User: The target is a DUF3775 domain-containing protein from an uncultured Roseobacter species, possibly just one domain of it. Where does this 87-residue minibinder sit on it?

Target: MLDIAVTKVAQIILYGHEIDRAEAELRGFLETLNEDECHSLIAIMWIGRDSFSADEYSEALETAKREAVTPTADYLIGTPHFADHLEAGLELLGTSASDAEQSLL

Starting binder: SDLDNLTPAEAVERLRAEFDELAPILAREVAAASPADRPAAKRRMKRVLYAILDAIRYIKYVAERGGEEVDYSEVYRATLRLLRRLL

Computed backbone of the complex, before any changes:
């Protein structure tokens, strides 16, 4: 079970695809997330960049809790290709990122 | 984080030592892995390399707020070079 709603992840992905003009909006959205949501978001991204497999979601989540020393918005936005990683992470975790993104358009 | 107790320069020295120790071990594990085990070996190596890049970004953040200059370019480039070869 993800600790962040898939629609929230999809919204973050959509902002990320337009980061040149949507950075302020994305930062504001990320600042509304609680700690559990932030850790889940980071774990999803790590799975998408293949630092953890989908079978290792619990381990990625625990690692994010232990090592979350930078504000999530700074960390995520500063990660190259973060939106692509989140899309891949959702797909690997059995969720259609494309369907979730489409539901927001 | 363990890096919170170090100056930026000390933190870079620690990351360089970590890279020098672990990178060759992980690369040998990837090279020796069977086709079935190679994806997992690559994931372990990516995990370490991305952690080093994340740590460098944190060190840069701390150094900038403290008005300090720090030279992380060598470990940064070495880490990126290996990461690109894994992709």
């Amino acid at each position: 079970m993800l600790d962040i709603a898939v629609t929230k992840v999809a919204q973050i992905i959509l902002y990320g695809h337009e980061i040149d003009r949507a950075e302020a909006e994305l930062r504001g959205f990320l600042e509304t997330l609680n700690e559990d949501e932030c850790h889940s978001l980071i774990a999803i991204m790590w799975i998408g960049r293949d630092s953890f497999s989908a079978d290792e979601y619990s381990e990625a989540l625990e690692t994010a809790k232990r090592e979350a020393v930078t504000p999530t918005a700074d960390y995520l936005i500063g990660t190259p290709h973060f939106a692509d990683h989140l899309e891949a992470g959702l797909e690997l975790l059995g969720t259609s990122a494309s369907d979730a993104e489409q539901s927001l358009l | 984080s363990d890096l919170d107790n170090l100056t930026p320069a000390e933190a870079v020295e620690r990351l360089r030592a970590e890279f020098d120790e672990l990178a060759p071990i992980l690369a040998r594990e990837v090279a020796a892995a069977s086709p079935a085990d190679r994806p997992a070996a690559k994931r372990r190596m990516k995990r370490v390399l991305y952690a080093i890049l994340d740590a460098i970004r944190y060190i840069k953040y701390v150094a900038e707020r403290g008005g300090e200059e720090v030279d992380y370019s060598e470990v940064y480039r070495a880490t990126l070079r290996l990461l690109r070869r894994l992709l």

Model: The site spans the target's helical residues W46, R49, D74, Y75, G78 and H85, and the loop residues D50 to S53, E56, V69 to P71, T79 and P80. The binder starts with its second helix against it: R43, K46 and R47 face the acidic loop around target D50, while binder Y50, D54, R57 and Y58 continue along the surface. All structures and effects here are computed, and none has been confirmed by experiment.

User: Each round mutates the running best and is compared with it. What do R47→H, D54→S and Y58→Q do?

Model: The predicted effect is negative. The variant has no reliable placement on the target. Binder R47 and D54 normally form salt bridges with target E56 and R49, and binder Y58 rests on target V69. Losing those charges and that ring probably matters, though the blame can't be divided.

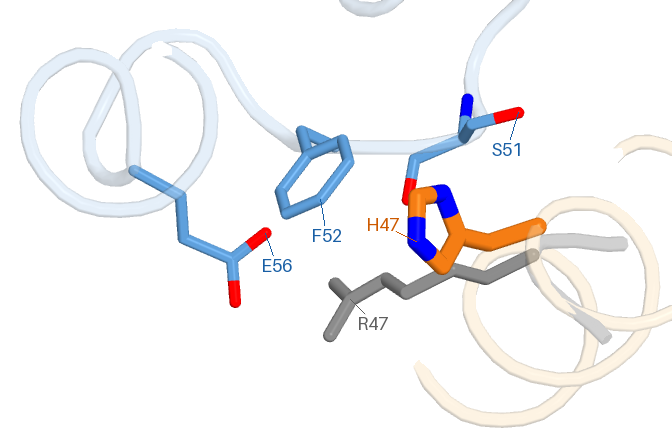
R47→H overlaid on the earlier pose near target S51, F52 and E56, with the old side chain gray, the new one orange and target residues blue. Each close-up shows one of several predicted models, with close polar atoms joined by dashes; some don't hold up in repeat predictions, and the text doesn't count them.

User: What about L53→Q, in the second helix?

Model: It is predicted to boost binding greatly, and becomes the running best. Neither side chain keeps steady contact with the target, but the pose shifts. Binder R43 gains a salt bridge to target E56, and binder K46 and R47 settle against target S51. Binder R57 loses its hydrogen bond to target T79, and binder Y58 moves from target V69 to T70, P71 and D74. The benefit seems indirect.

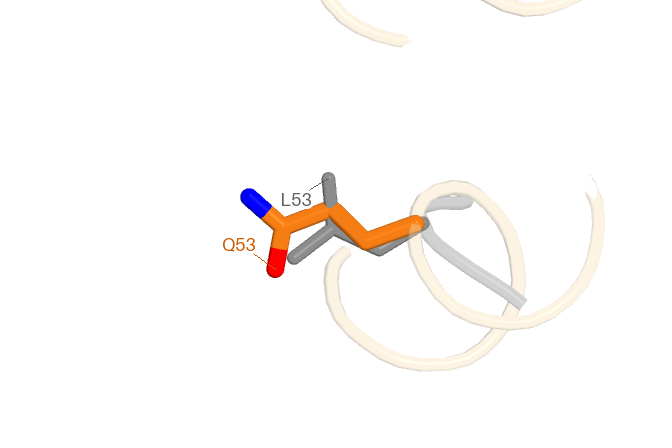
L53→Q, with no target residue near enough to draw.

User: And D4→E, L22→E and K46→R together?

Model: Computed binding goes down sharply. Binder positions 4 and 22 lie off the interface. The new R46 keeps the salt bridge to target D50 but leaves S51, and binder R43 loses target E56. A charge replacing leucine might disturb the binder's first helix, but no mutation is isolated.

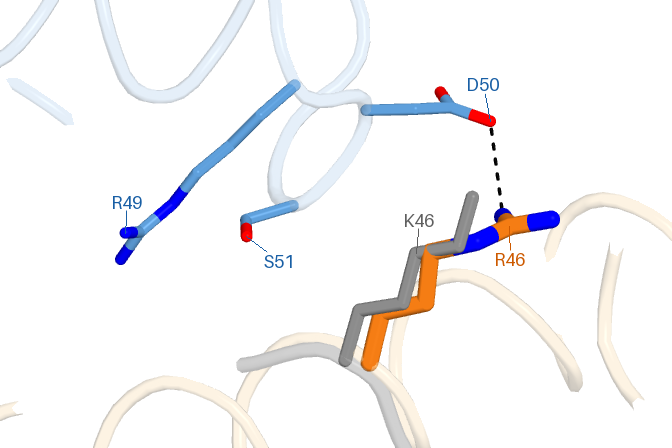
K46→R beside target R49, D50 and S51.

User: How do R47→G, D54→Q and A78→E fare?

Model: They are expected to hurt badly. No dependable pose emerges. Glycine removes the side chain that reaches target E56, glutamine lacks the charge that pairs with target R49, and glutamate puts an acid where binder A78 meets the hydrophobic target V69. Any of these could contribute.

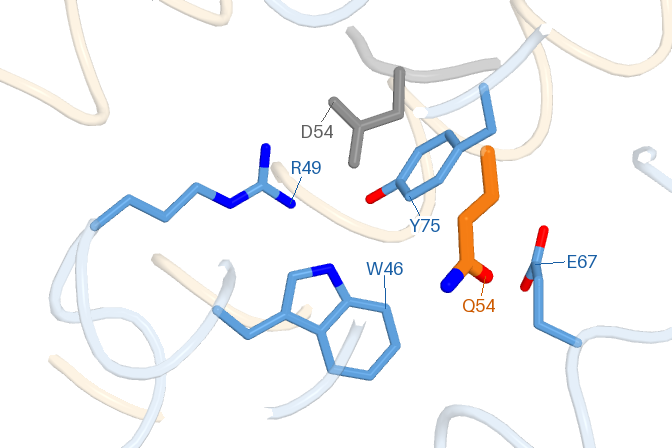
D54→Q overlaid on the earlier pose, among target W46, R49, E67 and Y75.

User: What happens with P39→A alone?

Model: The predicted effect is strongly negative. Neither residue holds a target contact, yet binder K46 and R47 slip off target S51, and binder Y58 off target T70. Proline may shape the start of the second helix and so help position it.

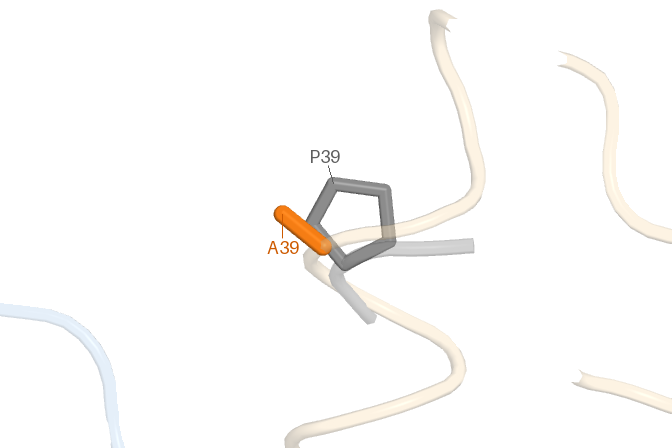
P39→A, with no target residue in drawing range.

User: And Y58→R?

Model: It is expected to reduce affinity substantially. The tyrosine lies against target T70, P71 and D74, whereas arginine meets only V69. The pose shifts, and the contacts that binder R43, K46 and R47 gained with L53→Q disappear. A flat ring probably suits this patch better than a flexible, charged chain.

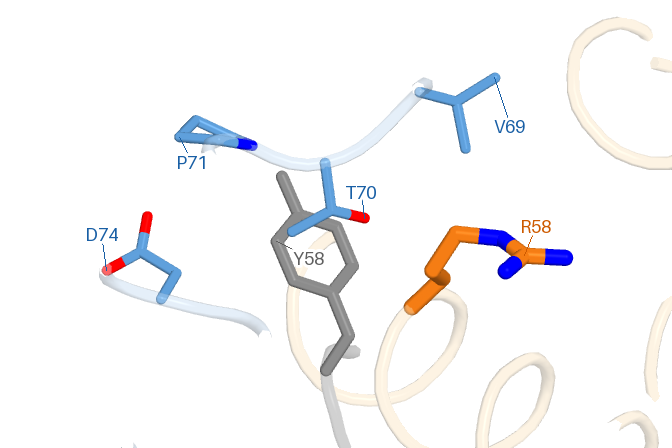
Y58→R near target V69, T70, P71 and D74.

User: What comes of Y50→R, D54→E and Y58→D?

Model: Computed binding falls steeply. The model can't place this variant with any certainty. Arginine would put a like charge where binder Y50 leans on target R49, and aspartate would do the same near target D74. Glutamate keeps the charge of binder D54, but may be too long to pair with target R49 and Y75.

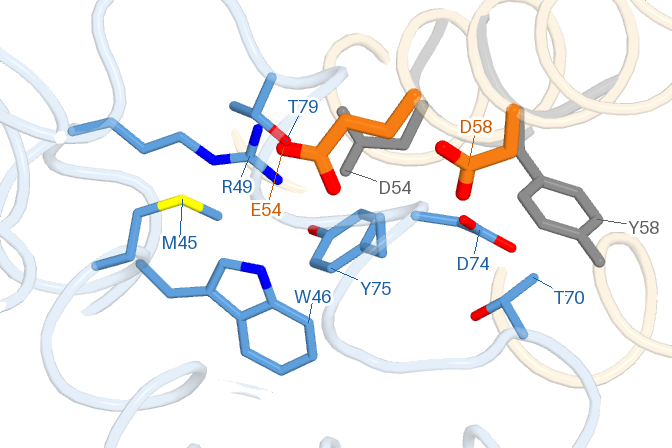
Y58→D and D54→E overlaid on the earlier pose, with target residues including R49, T70, D74 and Y75.

User: What about A78→I, in the third helix?

Model: It is predicted to diminish binding greatly. Alanine touches target V69, but the larger isoleucine makes no lasting target contact, and binder K46 loses target S51. The branched side chain may not fit where a methyl group does.

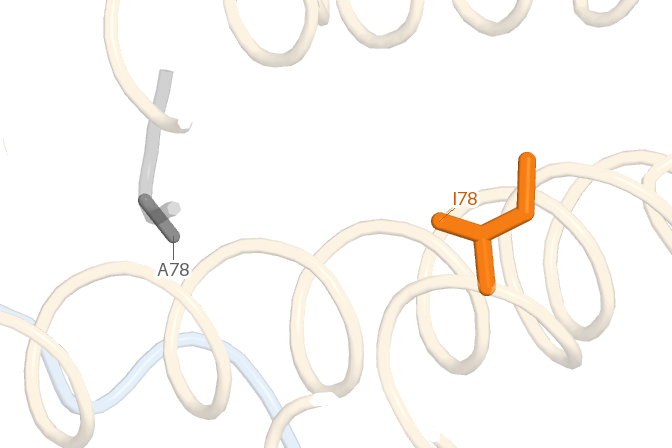
A78→I with the old binder overlaid on the new pose and no target residue close enough to show.

User: And R47→Y, Y58→L and L82→Y?

Model: These are expected to hurt a great deal. The pose becomes uncertain. Tyrosine at binder 47 can't form the salt bridge to target E56, leucine removes the ring beside target P71, and tyrosine adds bulk where binder L82 meets target E67. Their separate effects are unknown.

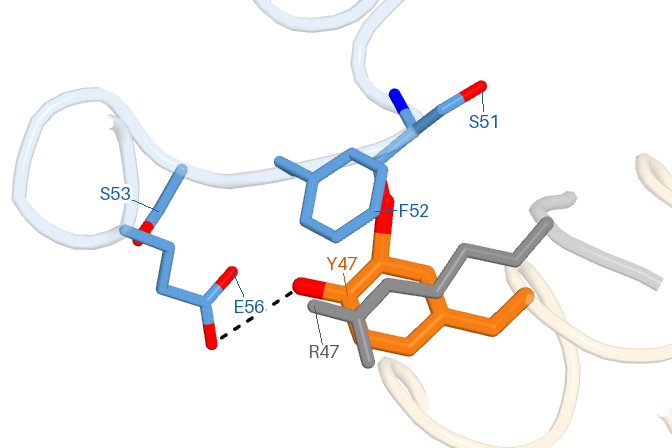
R47→Y near target S51, F52, S53 and E56.

User: How about R47→K, R65→K and R85→K?

Model: Computed binding drops a long way. Binder K47 still lies on target S51 and F52, but lacks arginine's salt bridge to E56 and hydrogen bond to the S51 backbone. Binder 65 stays off the interface, and binder 85 leaves the like-charged target R66. Position 47 may need arginine's reach and forked tip, though it isn't tested alone.

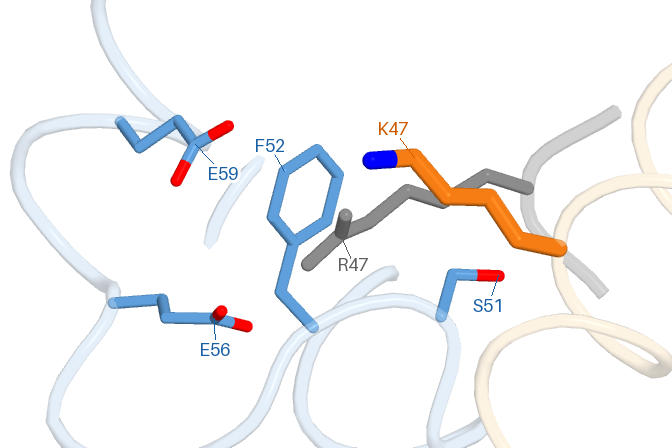
R47→K beside target S51, F52, E56 and E59.

User: What do R43→N, Y61→E and E74→L give?

Model: A strongly negative predicted effect. Binder R43 covers target D50 to S53 and pairs with E56, while the shorter asparagine only grazes them. Binder Y61 hydrogen-bonds to target R27 and rests on D74, an acid that glutamate hardly reaches and might repel. Binder 74 has no steady target contact either way.

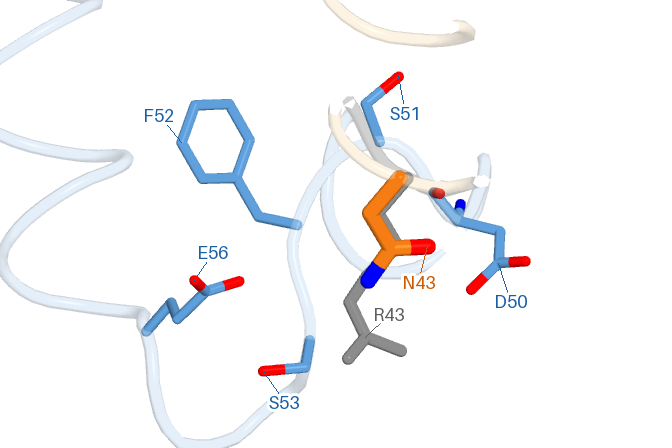
R43→N near target D50, S51, F52, S53 and E56.

User: And K46→F by itself?

Model: It is expected to reduce affinity severely. No credible pose remains. Lysine lies against target D50 and S51 and forms a salt bridge with D50. Phenylalanine offers that polar loop only an uncharged ring, which suggests the positive charge matters here.

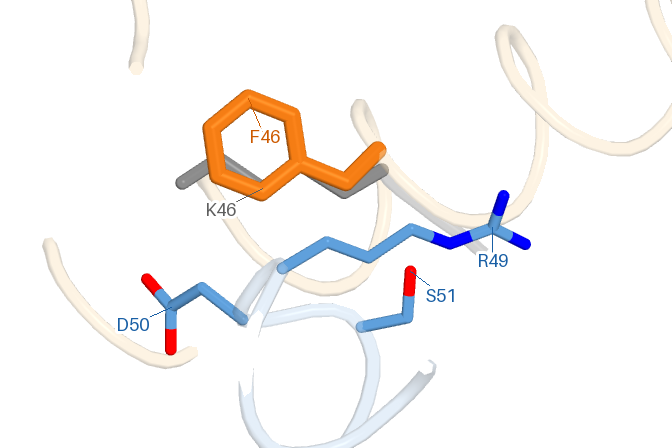
K46→F beside target R49, D50 and S51.

User: What about K46→L with R85→K and L86→Y?

Model: The set is predicted to diminish binding sharply. Its placement is again unreliable. Binder R85 normally meets target R66, and binder L86 just brushes target T63. Those changes may contribute, but leucine, like phenylalanine, can't pair with target D50.

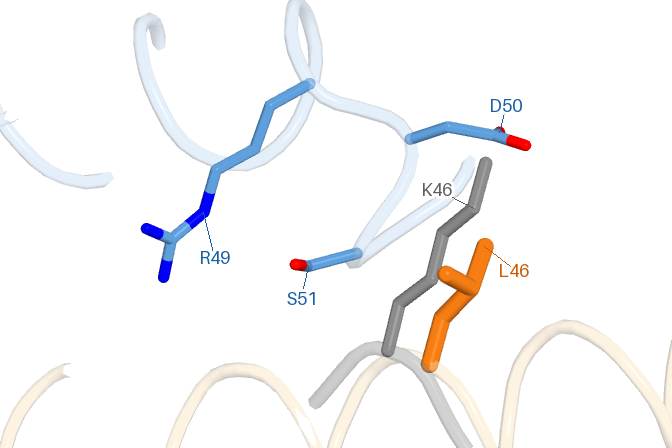
K46→L next to target R49, D50 and S51.

User: How do K46→R, A51→G and R57→I turn out?

Model: Computed binding goes up, and this becomes the running best. Binder R57 touches target P80 but sits near the like-charged R49; isoleucine removes that charge and nestles against target Y75, G78 and T79. Binder R46 preserves the salt bridge to target D50, and binder 51 has no steady contact before or after.

The pose shifts: binder Y58 trades target P71 and D74 for V69, binder Y61 picks up target P71, and binder R43 loses target E56. Less repulsion and snugger packing are plausible causes, but the credit is shared, and K46→R also appears in an earlier losing set.

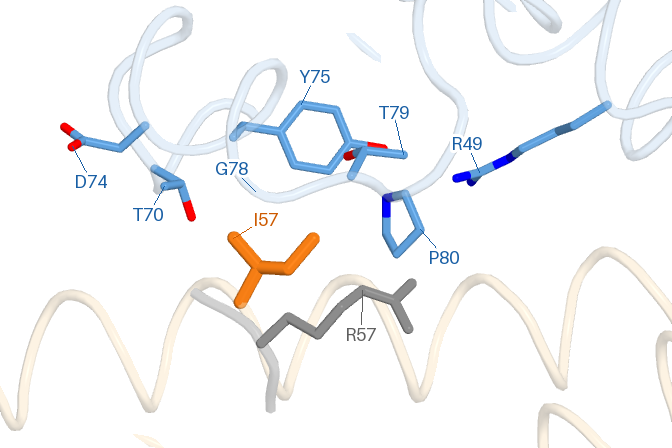
R57→I among target residues including R49, Y75, G78, T79 and P80.

User: What does E18→I do, in the first helix?

Model: It is expected to hurt considerably. Neither residue engages the target, and the only contact lost is between binder R46 and target S51. The contacts don't explain so large a drop.

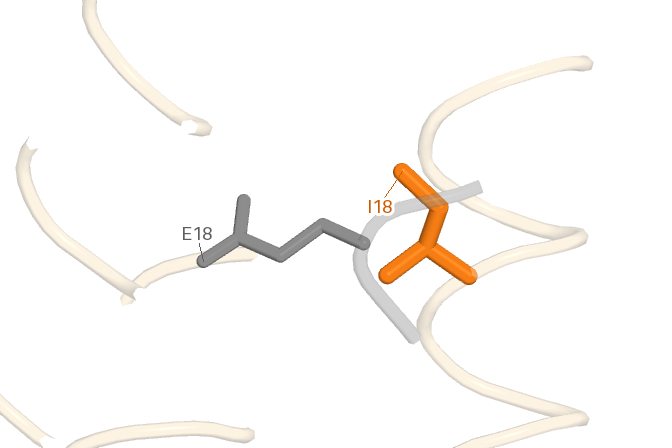
E18→I, with no target residue nearby to draw.

User: And E18→I combined with R16→E and R38→L?

Model: The predicted effect is negative, though milder than for E18→I alone. All these positions lie away from the target. Binder Q53 gains target P80, while binder R46 loses target S51 and binder Y58 loses target T70. The added mutations may partly compensate, but how is unclear.

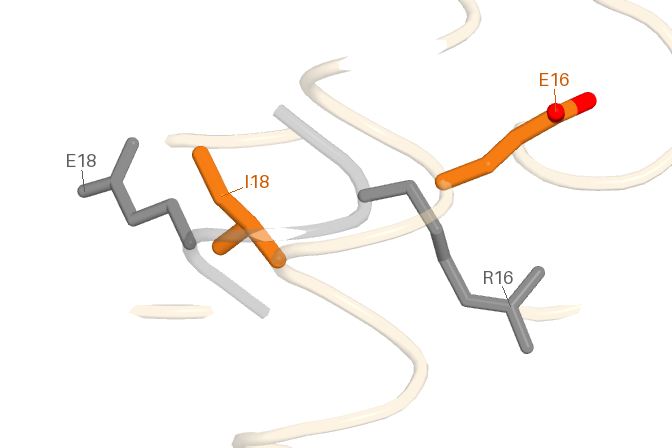
R16→E and E18→I, with no target residue within drawing distance.

User: What about R43→I, I57→T and Y76→D?

Model: Computed binding goes down heavily. Isoleucine at binder 43 gives up the salt bridge to target D50 and the packing along S51 to S53. Binder T57 keeps target Y75 and hydrogen-bonds to the G78 backbone, but leaves T79. Binder 76 loses a faint touch on target P80. Binder R46 and R47 also lose packing on the acidic loop, so a loosened hold there may outweigh the new contacts of binder Q53 and L80 with target P80.

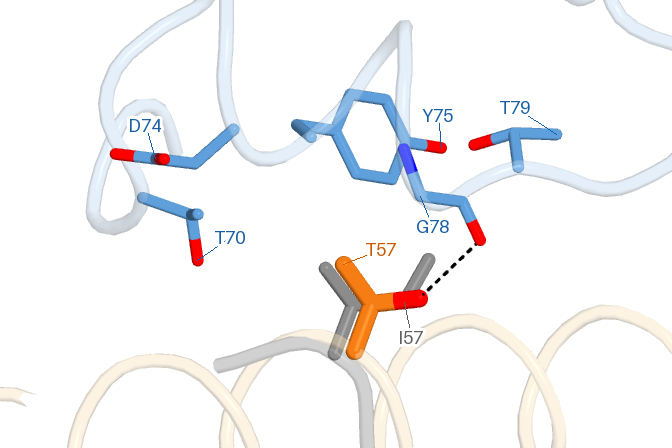
I57→T near target T70, D74, Y75, G78 and T79.

User: And A40→V?

Model: The predicted effect is about neutral, so the running best stands. Neither residue has a steady target contact. Binder R46 loses target S51 here too, which suggests that this contact alone decides little.

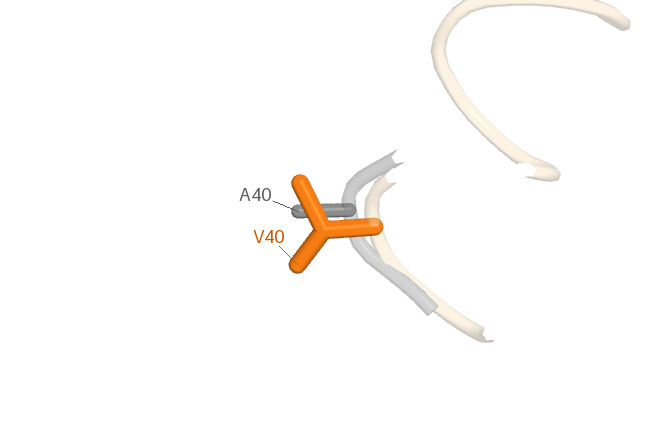
A40→V, with no target residue close enough to appear.

User: What happens with Y50→W?

Model: It is expected to reduce affinity. Tryptophan keeps tyrosine's contact with target R49 and adds T79, P80 and H85, while binder Y76 and L80 pack against target P80. However, binder R46 loses target S51, binder R47 loses target F52 and binder Y58 loses target T70. The bigger ring may draw the binder toward one edge of the site at the expense of the rest.

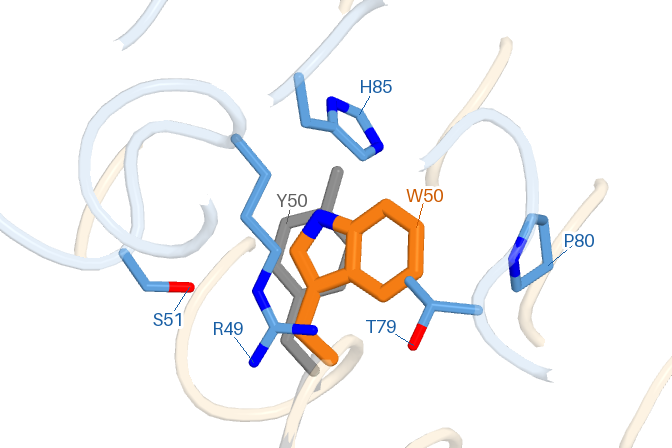
Y50→W among target R49, S51, T79, P80 and H85.

User: Which design comes out best overall?

Model: The one carrying L53→Q, K46→R, A51→G and R57→I. Its predicted binding is far above the start's, and its interface is modelled with confidence.

Final binder: SDLDNLTPAEAVERLRAEFDELAPILAREVAAASPADRPAAKRRMRRVLYGIQDAIIYIKYVAERGGEEVDYSEVYRATLRLLRRLL

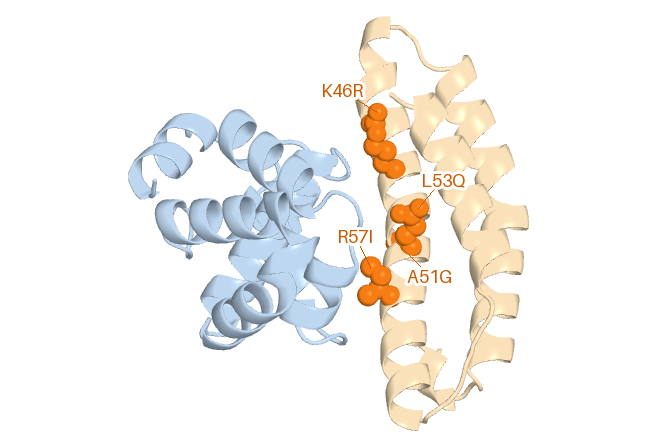
The final complex, with the target pale blue, the binder pale orange and side chains that differ from the start as orange spheres.

User: So what does this target want from a binder?

Model: The predictions favor one helix with a positively charged stretch against the target's acidic loop. Binder R43 and R46 pair with target D50, and binder R47 bridges to target E56 while hydrogen-bonding to the S51 backbone. Arginine or lysine can serve at binder 46, whereas every set replacing R43 or R47 fares worse.

In the middle, they favor binder Y50 against target R49, and the short acid D54 pairing with target R49 and Y75, although D54 is only ever changed alongside other residues. Farther along, the best design has hydrophobic I57 on target Y75, G78 and T79, and the rings of binder Y58 and Y61 over target V69 to P71 and D74. Without steady target contact, binder Q53, P39 and E18 also matter to computed binding.

The predictions argue against hydrophobic residues at binder 46, arginine at 58 and extra bulk at 50 or 78. Like charges near target R49 or D74 are probably best avoided too, as is gaining contacts at one edge of the site while loosening the hold on the acidic loop.